A binder for Protein S100 from Bilateria has to cover a helical surface where aliphatic and aromatic side chains lie among lysines, aspartates and a glutamate. The chemical problem is to shield the oily groups from water while leaving the charged ones either solvated or paired.

Target sequence: MATSDTQKAMAMLIATFHKYSGKEGDKLTLSKGELKELLSAELGDIFGKTTDKAALDKIFKDLDANADGSVDFQEYITLIACITMLCNEFFTGKK

Starting design, an 84-residue minibinder: NSPILYMALIVLALRRGNVRDAEESLRGMAEDFGRDDDDVMRARNTIVRVFERNGMYRNARIFKRLFRRVYGAYKRRHGLPPHN

Modelled complex:
């Protein structure tokens, strides 16, 4: 039985988080290095020339709301939602 | 290539009330994309729309003011015609 495209997308977002969070340390959160790897590998094509380390460091700082050096699933999804809304408006939206 | 990373940084910074971080990211966007006025203006309009559709009208106003100041300064530094 095939699942819906929306359900597949949700599963892929979840699997992506755990693919990178499971590499080291706390397997339920993303370290700074894990987040940077995730963003470069999964979204680097969209970011293009702005994928330098300083910009990625700033994203981590902005997402690490409790300043514990890690990004949990909720913060990851918040970033994805923000990027998705911007992409929808930027690439497909009205002028 | 697109300015999406800078746009996300600006939106997230303003959502947290960090106007200084938003301005820094906007300067980065202007430096990297400012020669292509169409892309920068599309980014500006996109950010405004995202804020307004989410009911964040104060953030949209703050962003418009920042954008005018920062991008206007960029254009003057590089001898580009003013926009609008």
């Amino acid at each position: 039985m095939a699942t819906s495209d929306t359900q597949k997308a949700m599963a892929m977002l979840i699997a992506t988080f755990h693919k990178y969070s499971g590499k080291e340390g706390d397997k339920l959160t993303l370290s700074k290095g894990e987040l940077k790897e995730l963003l470069s590998a999964e979204l680097g094509d969209i970011f293009g020339k702005t994928t330098d380390k300083a910009a990625l460091d700033k994203i981590f700082k902005d997402l690490d709301a409790n300043a514990d050096g890690s990004v949990d699933f909720q913060e990851y999804i918040t970033l994805i939602a923000c990027i998705t809304m911007l992409c929808n408006e930027f690439f497909t939206g009205k002028k | 290539n697109s300015p999406i990373l800078y746009m996300a940084l600006i939106v997230l910074a303003l959502r947290r009330g960090n106007v200084r971080d938003a301005e820094e990211s906007l300067r980065g966007m202007a430096e990297d994309f400012g020669r292509d006025d169409d892309d920068v203006m599309r980014a500006r309009n996109t950010i405004v729309r995202v804020f307004e559709r989410n009911g964040m009208y104060r953030n949209a106003r703050i962003f418009k003011r920042l954008f005018r100041r920062v991008y206007g300064a960029y254009k003057r530094r590089h001898g580009l015609p003013p926009h609008n």

Every structure and effect on binding described here is a computed estimate, plausible but never measured.

The first trial makes N59S in the binder's fourth helix, where Asn59 has no lasting contact with the target. The variant ranks about level with the starting design, which remains the current lead. Serine finds no steady partner either, which probably explains the indifference.

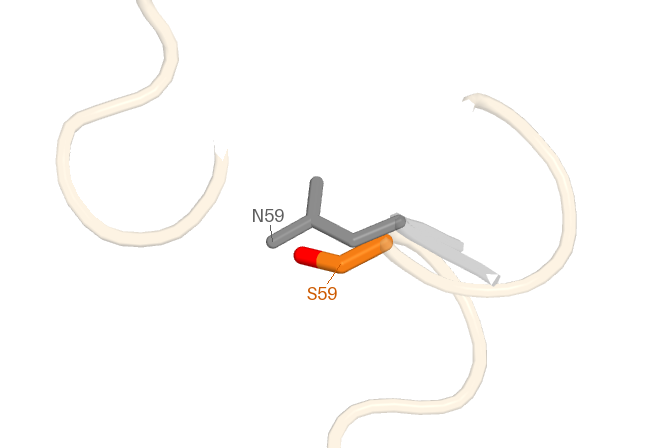
N59S, with the old side chain in gray and the new in orange; target residues, blue in the close-ups, are too distant to appear here. Dashes in these pictures mark polar contacts in a single prediction; a bond that most other predictions lack is treated as absent in the text.

Leu12, in the binder's first helix, rests against target Cys82, and the next trial makes L12Y. Binding is predicted to weaken, so leucine stays. Tyr12 reaches target Leu63 and Thr78 as well as Cys82, and other contacts form along the helix, but binder Ser2 loses its hold on target Ile46 and Phe91. The larger ring may gain local contact by unseating the start of the helix.

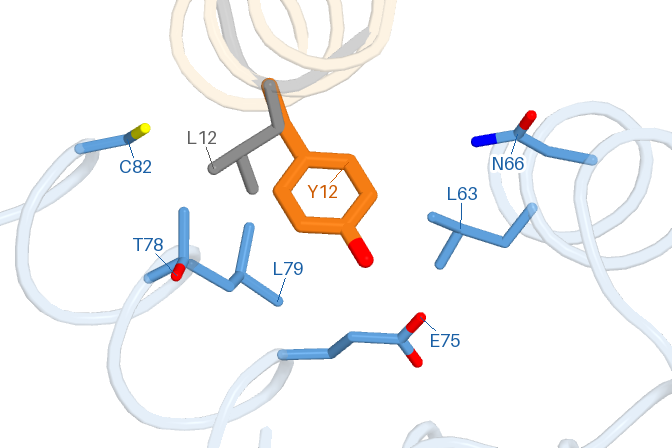
L12Y among target Leu63, Thr78, Leu79 and Cys82, with the old binder laid onto the new pose.

I4W alters a first-helix residue surrounded by target Ile46, Phe47, Leu86, Cys87, Phe90 and Phe91. By the model, this variant is far less likely to bind, and it is dropped. No reliable placement on the target emerges. A hydrophobic pocket that fits isoleucine probably lacks room for a rigid indole.

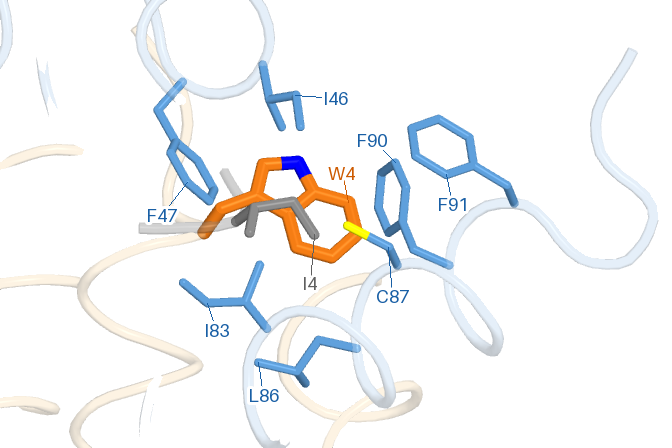
I4W with target Ile46, Phe47, Leu86, Cys87, Phe90 and Phe91.

In the binder's third helix, R42V replaces an arginine that lies against target Phe90 and near the like-charged Lys95. The variant ranks lower and is set aside. Val42 still touches Phe90 and removes the charge conflict, yet binder Ser2 and Ile4 both lose target Phe91. Arginine's long chain may support this edge better than valine, which is also less suited to a helix.

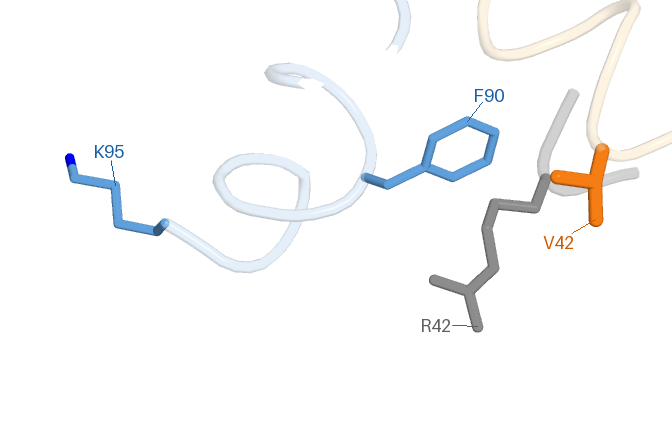
R42V beside target Phe90 and Lys95.

L5F changes a first-helix leucine that contacts target Phe47, Thr50, Ala55 and Ile59. Predicted binding is essentially unchanged, and the current lead keeps leucine. Phe5 retains those partners and adds target Leu56. This patch seems to accept either hydrophobic shape without rewarding the extra bulk.

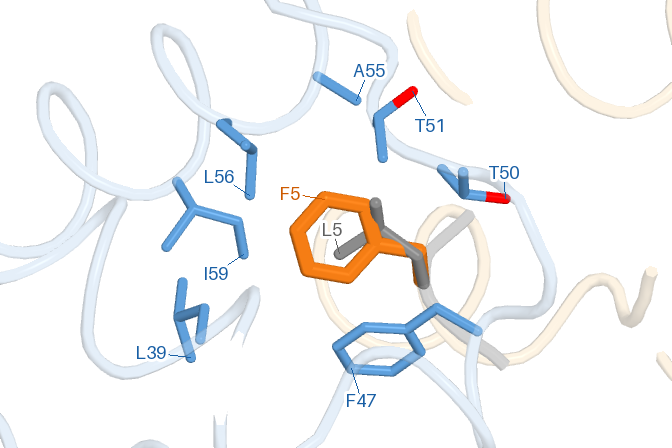
L5F with target Phe47, Thr50, Ala55, Leu56 and Ile59.

Binder Met7, also in the first helix, lies across target Leu86 and Phe90. With M7G the modelled interface deteriorates sharply, and methionine is retained. The model cannot settle on a bound arrangement. Glycine removes the hydrophobic cover and tends to loosen helices, and either effect could account for the loss.

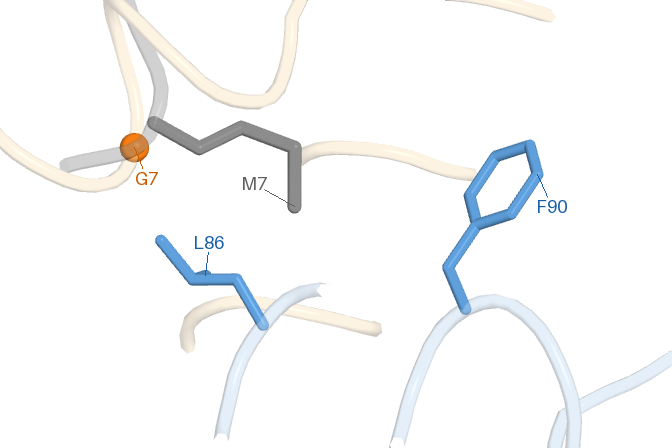
M7G opposite target Leu86 and Phe90.

One turn along that helix, V11F replaces a valine touching target Cys82 and Leu86. The variant is predicted to bind better and becomes the current lead. Phe11 sits against Cys82, while binder Val50 picks up target Leu86. The ring may fill the space between the helices more fully, although the contacts alone do not clearly explain the gain.

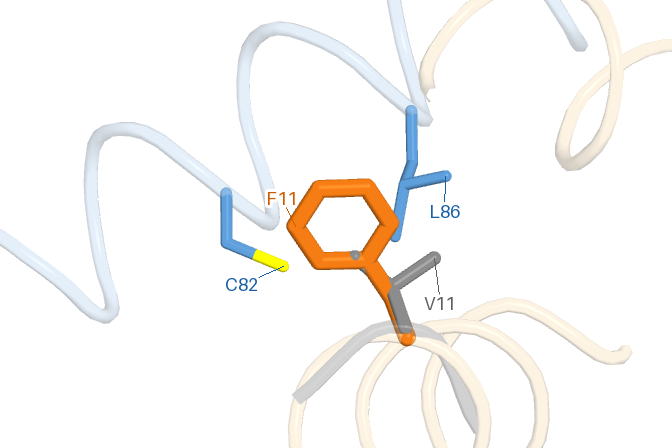
V11F next to target Cys82 and Leu86.

With Phe11 in place, the next trial makes T46W in the third helix, where threonine meets target Leu86, Glu89 and Phe90. It ranks far below the current lead and goes no further. There is no trustworthy complex to inspect, but the helix probably runs too close to the target here to admit tryptophan.

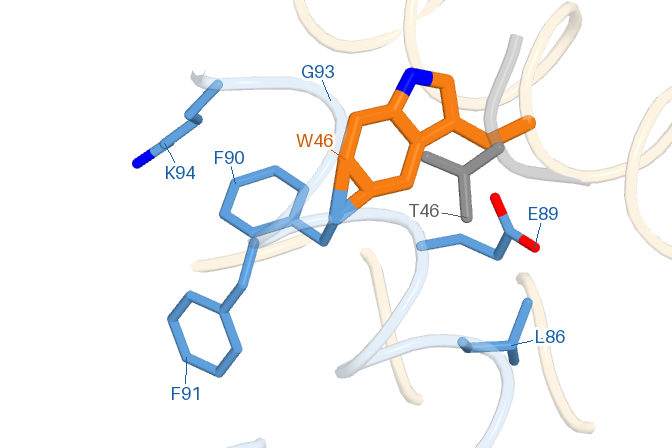
T46W with target Leu86, Glu89, Phe90 and their neighbours.

N1P changes the binder's first residue, which only grazes the target stretch from Asp45 to Thr50. The ranking hardly moves, so asparagine stays. Pro1 brushes target Phe47 and Gly48, and binder Ile4 loses target Leu86 at no evident cost. A loosely engaged terminus presumably tolerates the restricted backbone.

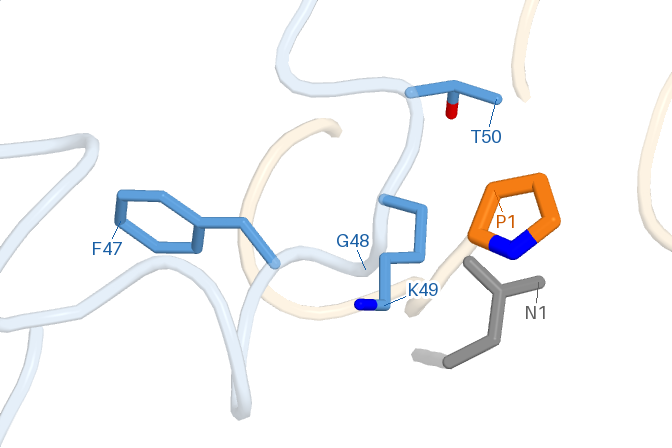
N1P near target Phe47, Gly48, Lys49 and Thr50.

I4W is now tried on the Phe11 background, where binder Ile4 still nestles among target Ile46, Phe47, Leu86, Cys87, Phe90 and Phe91. The mutation is again predicted to weaken binding greatly and is discarded. Once more the binder has no dependable docked position. The same result in both backgrounds suggests a size limit in the pocket itself.

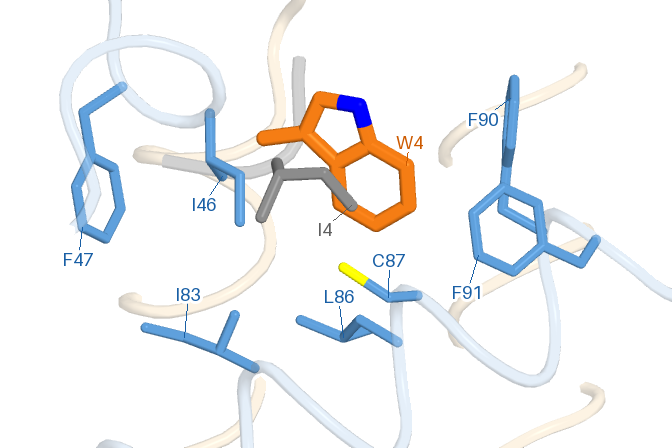
I4W amid target Ile46, Phe47, Ile83, Leu86, Cys87, Phe90 and Phe91.

Asp21, in the binder's second helix, sits near another negative charge, target Asp62. D21W makes the design much less likely to bind, by the model, and is not kept. Trp21 contacts target Leu63 and the binder shifts: its Leu5 and Leu9 lose target Ala55, Leu9 also loses target Lys58, and its Glu24 now approaches Asp62. A new salt bridge from binder Arg16 to target Glu75 apparently cannot make up for the disturbed first helix.

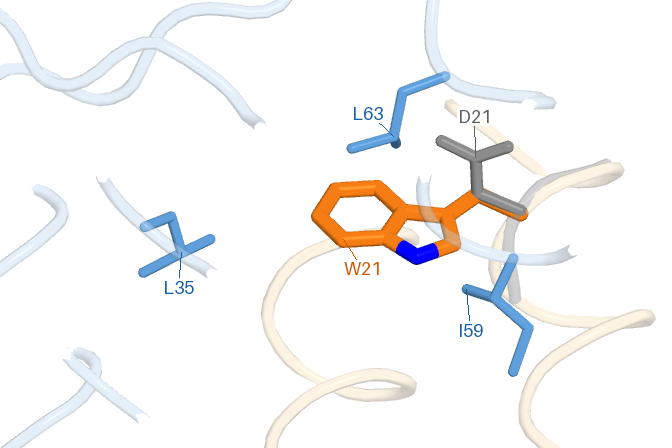
D21W with target Leu35, Ile59 and Leu63, the old binder superimposed on the new pose.

V50M lengthens a third-helix side chain that touches target Met85, Leu86 and Glu89. The design is predicted to bind worse, leaving valine in place. Met50 keeps Met85 and Leu86 but loses Glu89, and binder Phe11 parts from target Cys82. The longer chain may crowd the region that these two binder residues share.

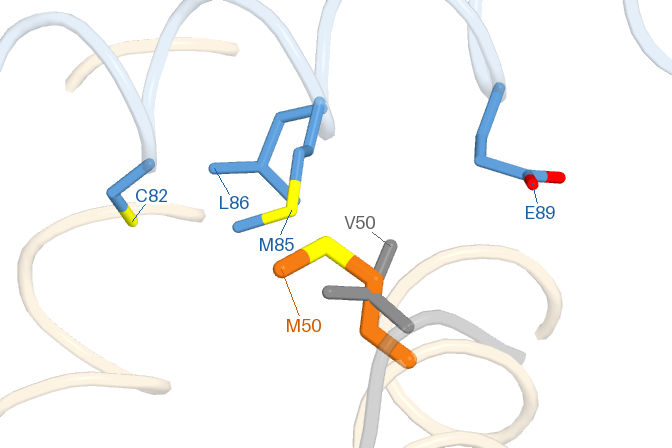
V50M facing target Cys82, Met85, Leu86 and Glu89.

V50W puts an aromatic residue at the same position, where valine lies against target Met85, Leu86 and Glu89. This variant ranks far lower and is also left behind. It yields no convincing bound structure. Taken with methionine, it suggests a penalty that grows with side-chain size.

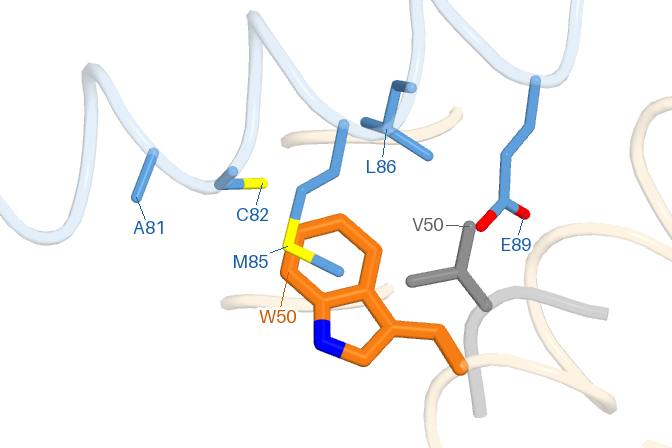
V50W with target Ala81, Cys82, Met85, Leu86 and Glu89.

T46A returns to the binder threonine that contacts target Leu86, Glu89 and Phe90. The modelled interface improves, and the current lead becomes V11F+T46A. Ala46 keeps Glu89 and Phe90 while giving up Leu86; nearby, binder Ala43 now meets Phe90 and binder Arg49 leans on Glu89. A small, helix-favoring residue probably lets the third helix settle closer, which would also fit the result with tryptophan.

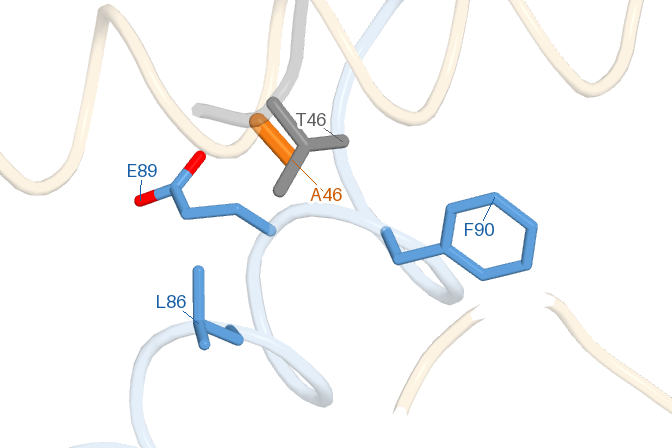
T46A against target Leu86, Glu89 and Phe90.

In this current lead, binder Asn1 touches target Gly48, and the next trial makes N1M. The model finds binding about as likely as before, and the mutation is not adopted. Met1 contacts target Gly48 and Lys49. As with proline, the side chain at this end of the binder seems to matter little.

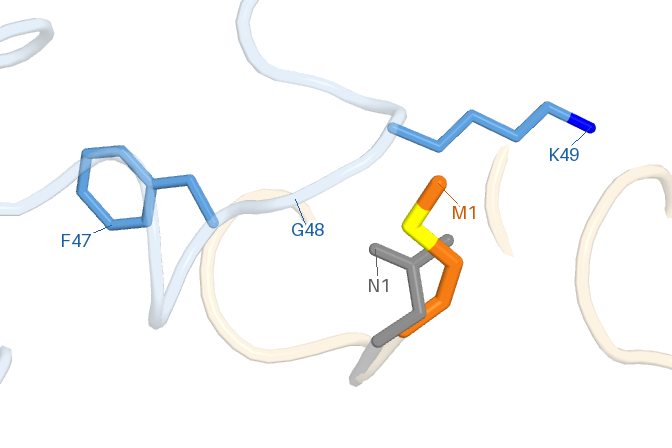
N1M beside target Phe47, Gly48 and Lys49.

P3I replaces the proline that opens the binder's first helix and rests on target Phe90. It is predicted to strengthen binding, making P3I+V11F+T46A the current lead. Ile3 keeps the Phe90 contact, while binder Asn1 and Ser2 gain hydrogen bonds to the backbones of target Asp52 and Phe47, respectively. Removing proline's constraint may let the terminus align with the target backbone, outweighing the contact lost between binder Ile4 and Phe47.

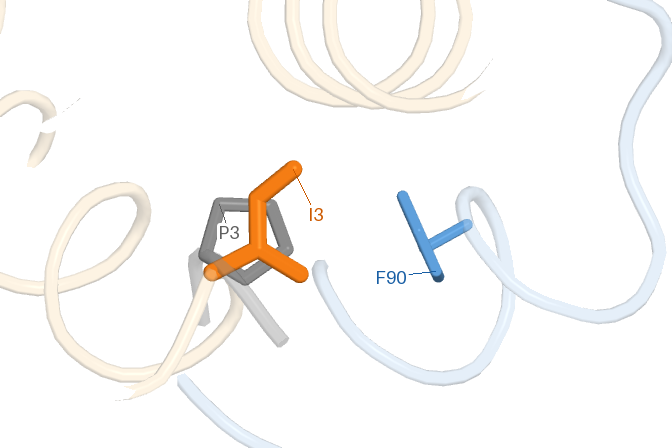
P3I alongside target Phe90.

A46L enlarges the third-helix alanine that sits against target Glu89 and Phe90. Predicted binding falls steeply, so alanine stays. Leu46 touches target Leu86 and Glu89 but loses Phe90; binder Arg49 no longer leans on Glu89, and binder Ala13 loses its backbone hydrogen bond to target Asp62. Leucine probably props the surfaces apart, consistent with alanine outranking threonine and tryptophan faring poorly.

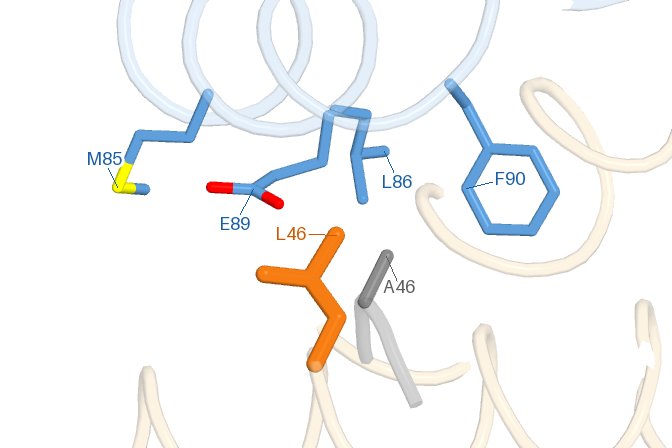
A46L with target Met85, Leu86, Glu89 and Phe90.

D39E extends a third-helix aspartate that scarcely reaches target Phe90. The variant ranks about the same, and the current lead is unchanged. Glu39 does make fuller contact with the ring, but a flexible, charged side chain at the rim probably gains little from it.

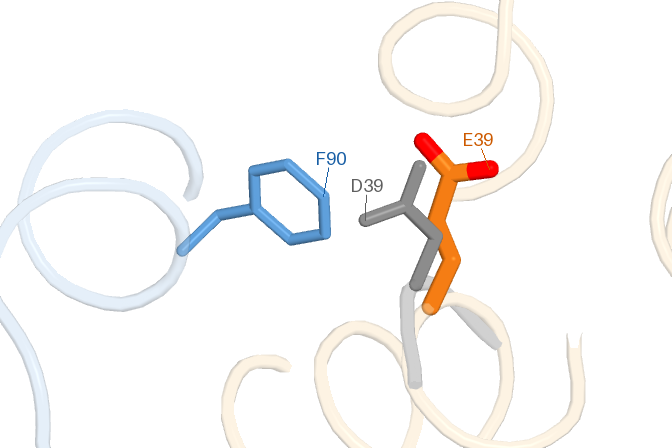
D39E near target Phe90.

The best design overall is P3I+V11F+T46A, which ranks far above the start and has a confidently predicted interface.

Its sequence: NSIILYMALIFLALRRGNVRDAEESLRGMAEDFGRDDDDVMRARNAIVRVFERNGMYRNARIFKRLFRRVYGAYKRRHGLPPHN

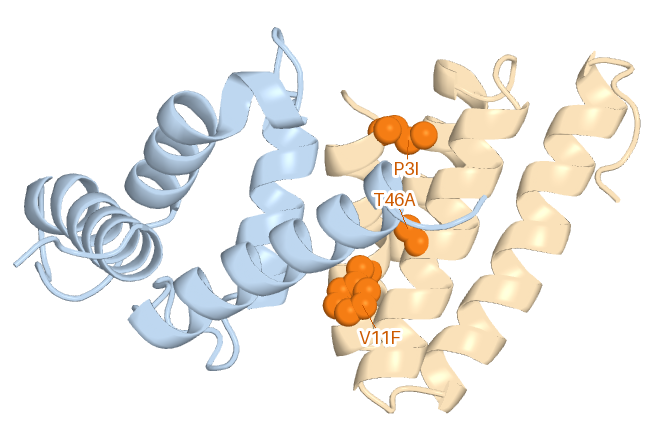
The whole final complex, with the target in pale blue, the binder in pale orange and the side chains changed by P3I+V11F+T46A as orange spheres.

The predictions favor a binder that lays hydrophobic side chains from its first and third helices over target Cys82, Leu86 and Phe90. On the first helix, this means isoleucine at position 4 in the pocket formed by target Ile46, Cys87, Phe90 and Phe91, methionine at 7 across Leu86 and Phe90, and phenylalanine at 11 against Cys82 and Leu86. Isoleucine is preferred to proline at 3 and leucine to tyrosine at 12, while position 5 accepts leucine or phenylalanine. On the third helix, the predictions favor compact residues, alanine at 46 and valine at 50, with arginine rather than valine at 42.

Around this core, the modelled complex pairs binder Asp21, Glu24 and Arg53 with target Lys61, Lys58 and Glu89, respectively, though no trial isolates the value of these salt bridges. The substitutions tried at binder positions 1, 39 and 59 make little predicted difference. The changes to avoid, by the model, are glycine at 7, tryptophan at 4 or 21, and added bulk at 46 or 50.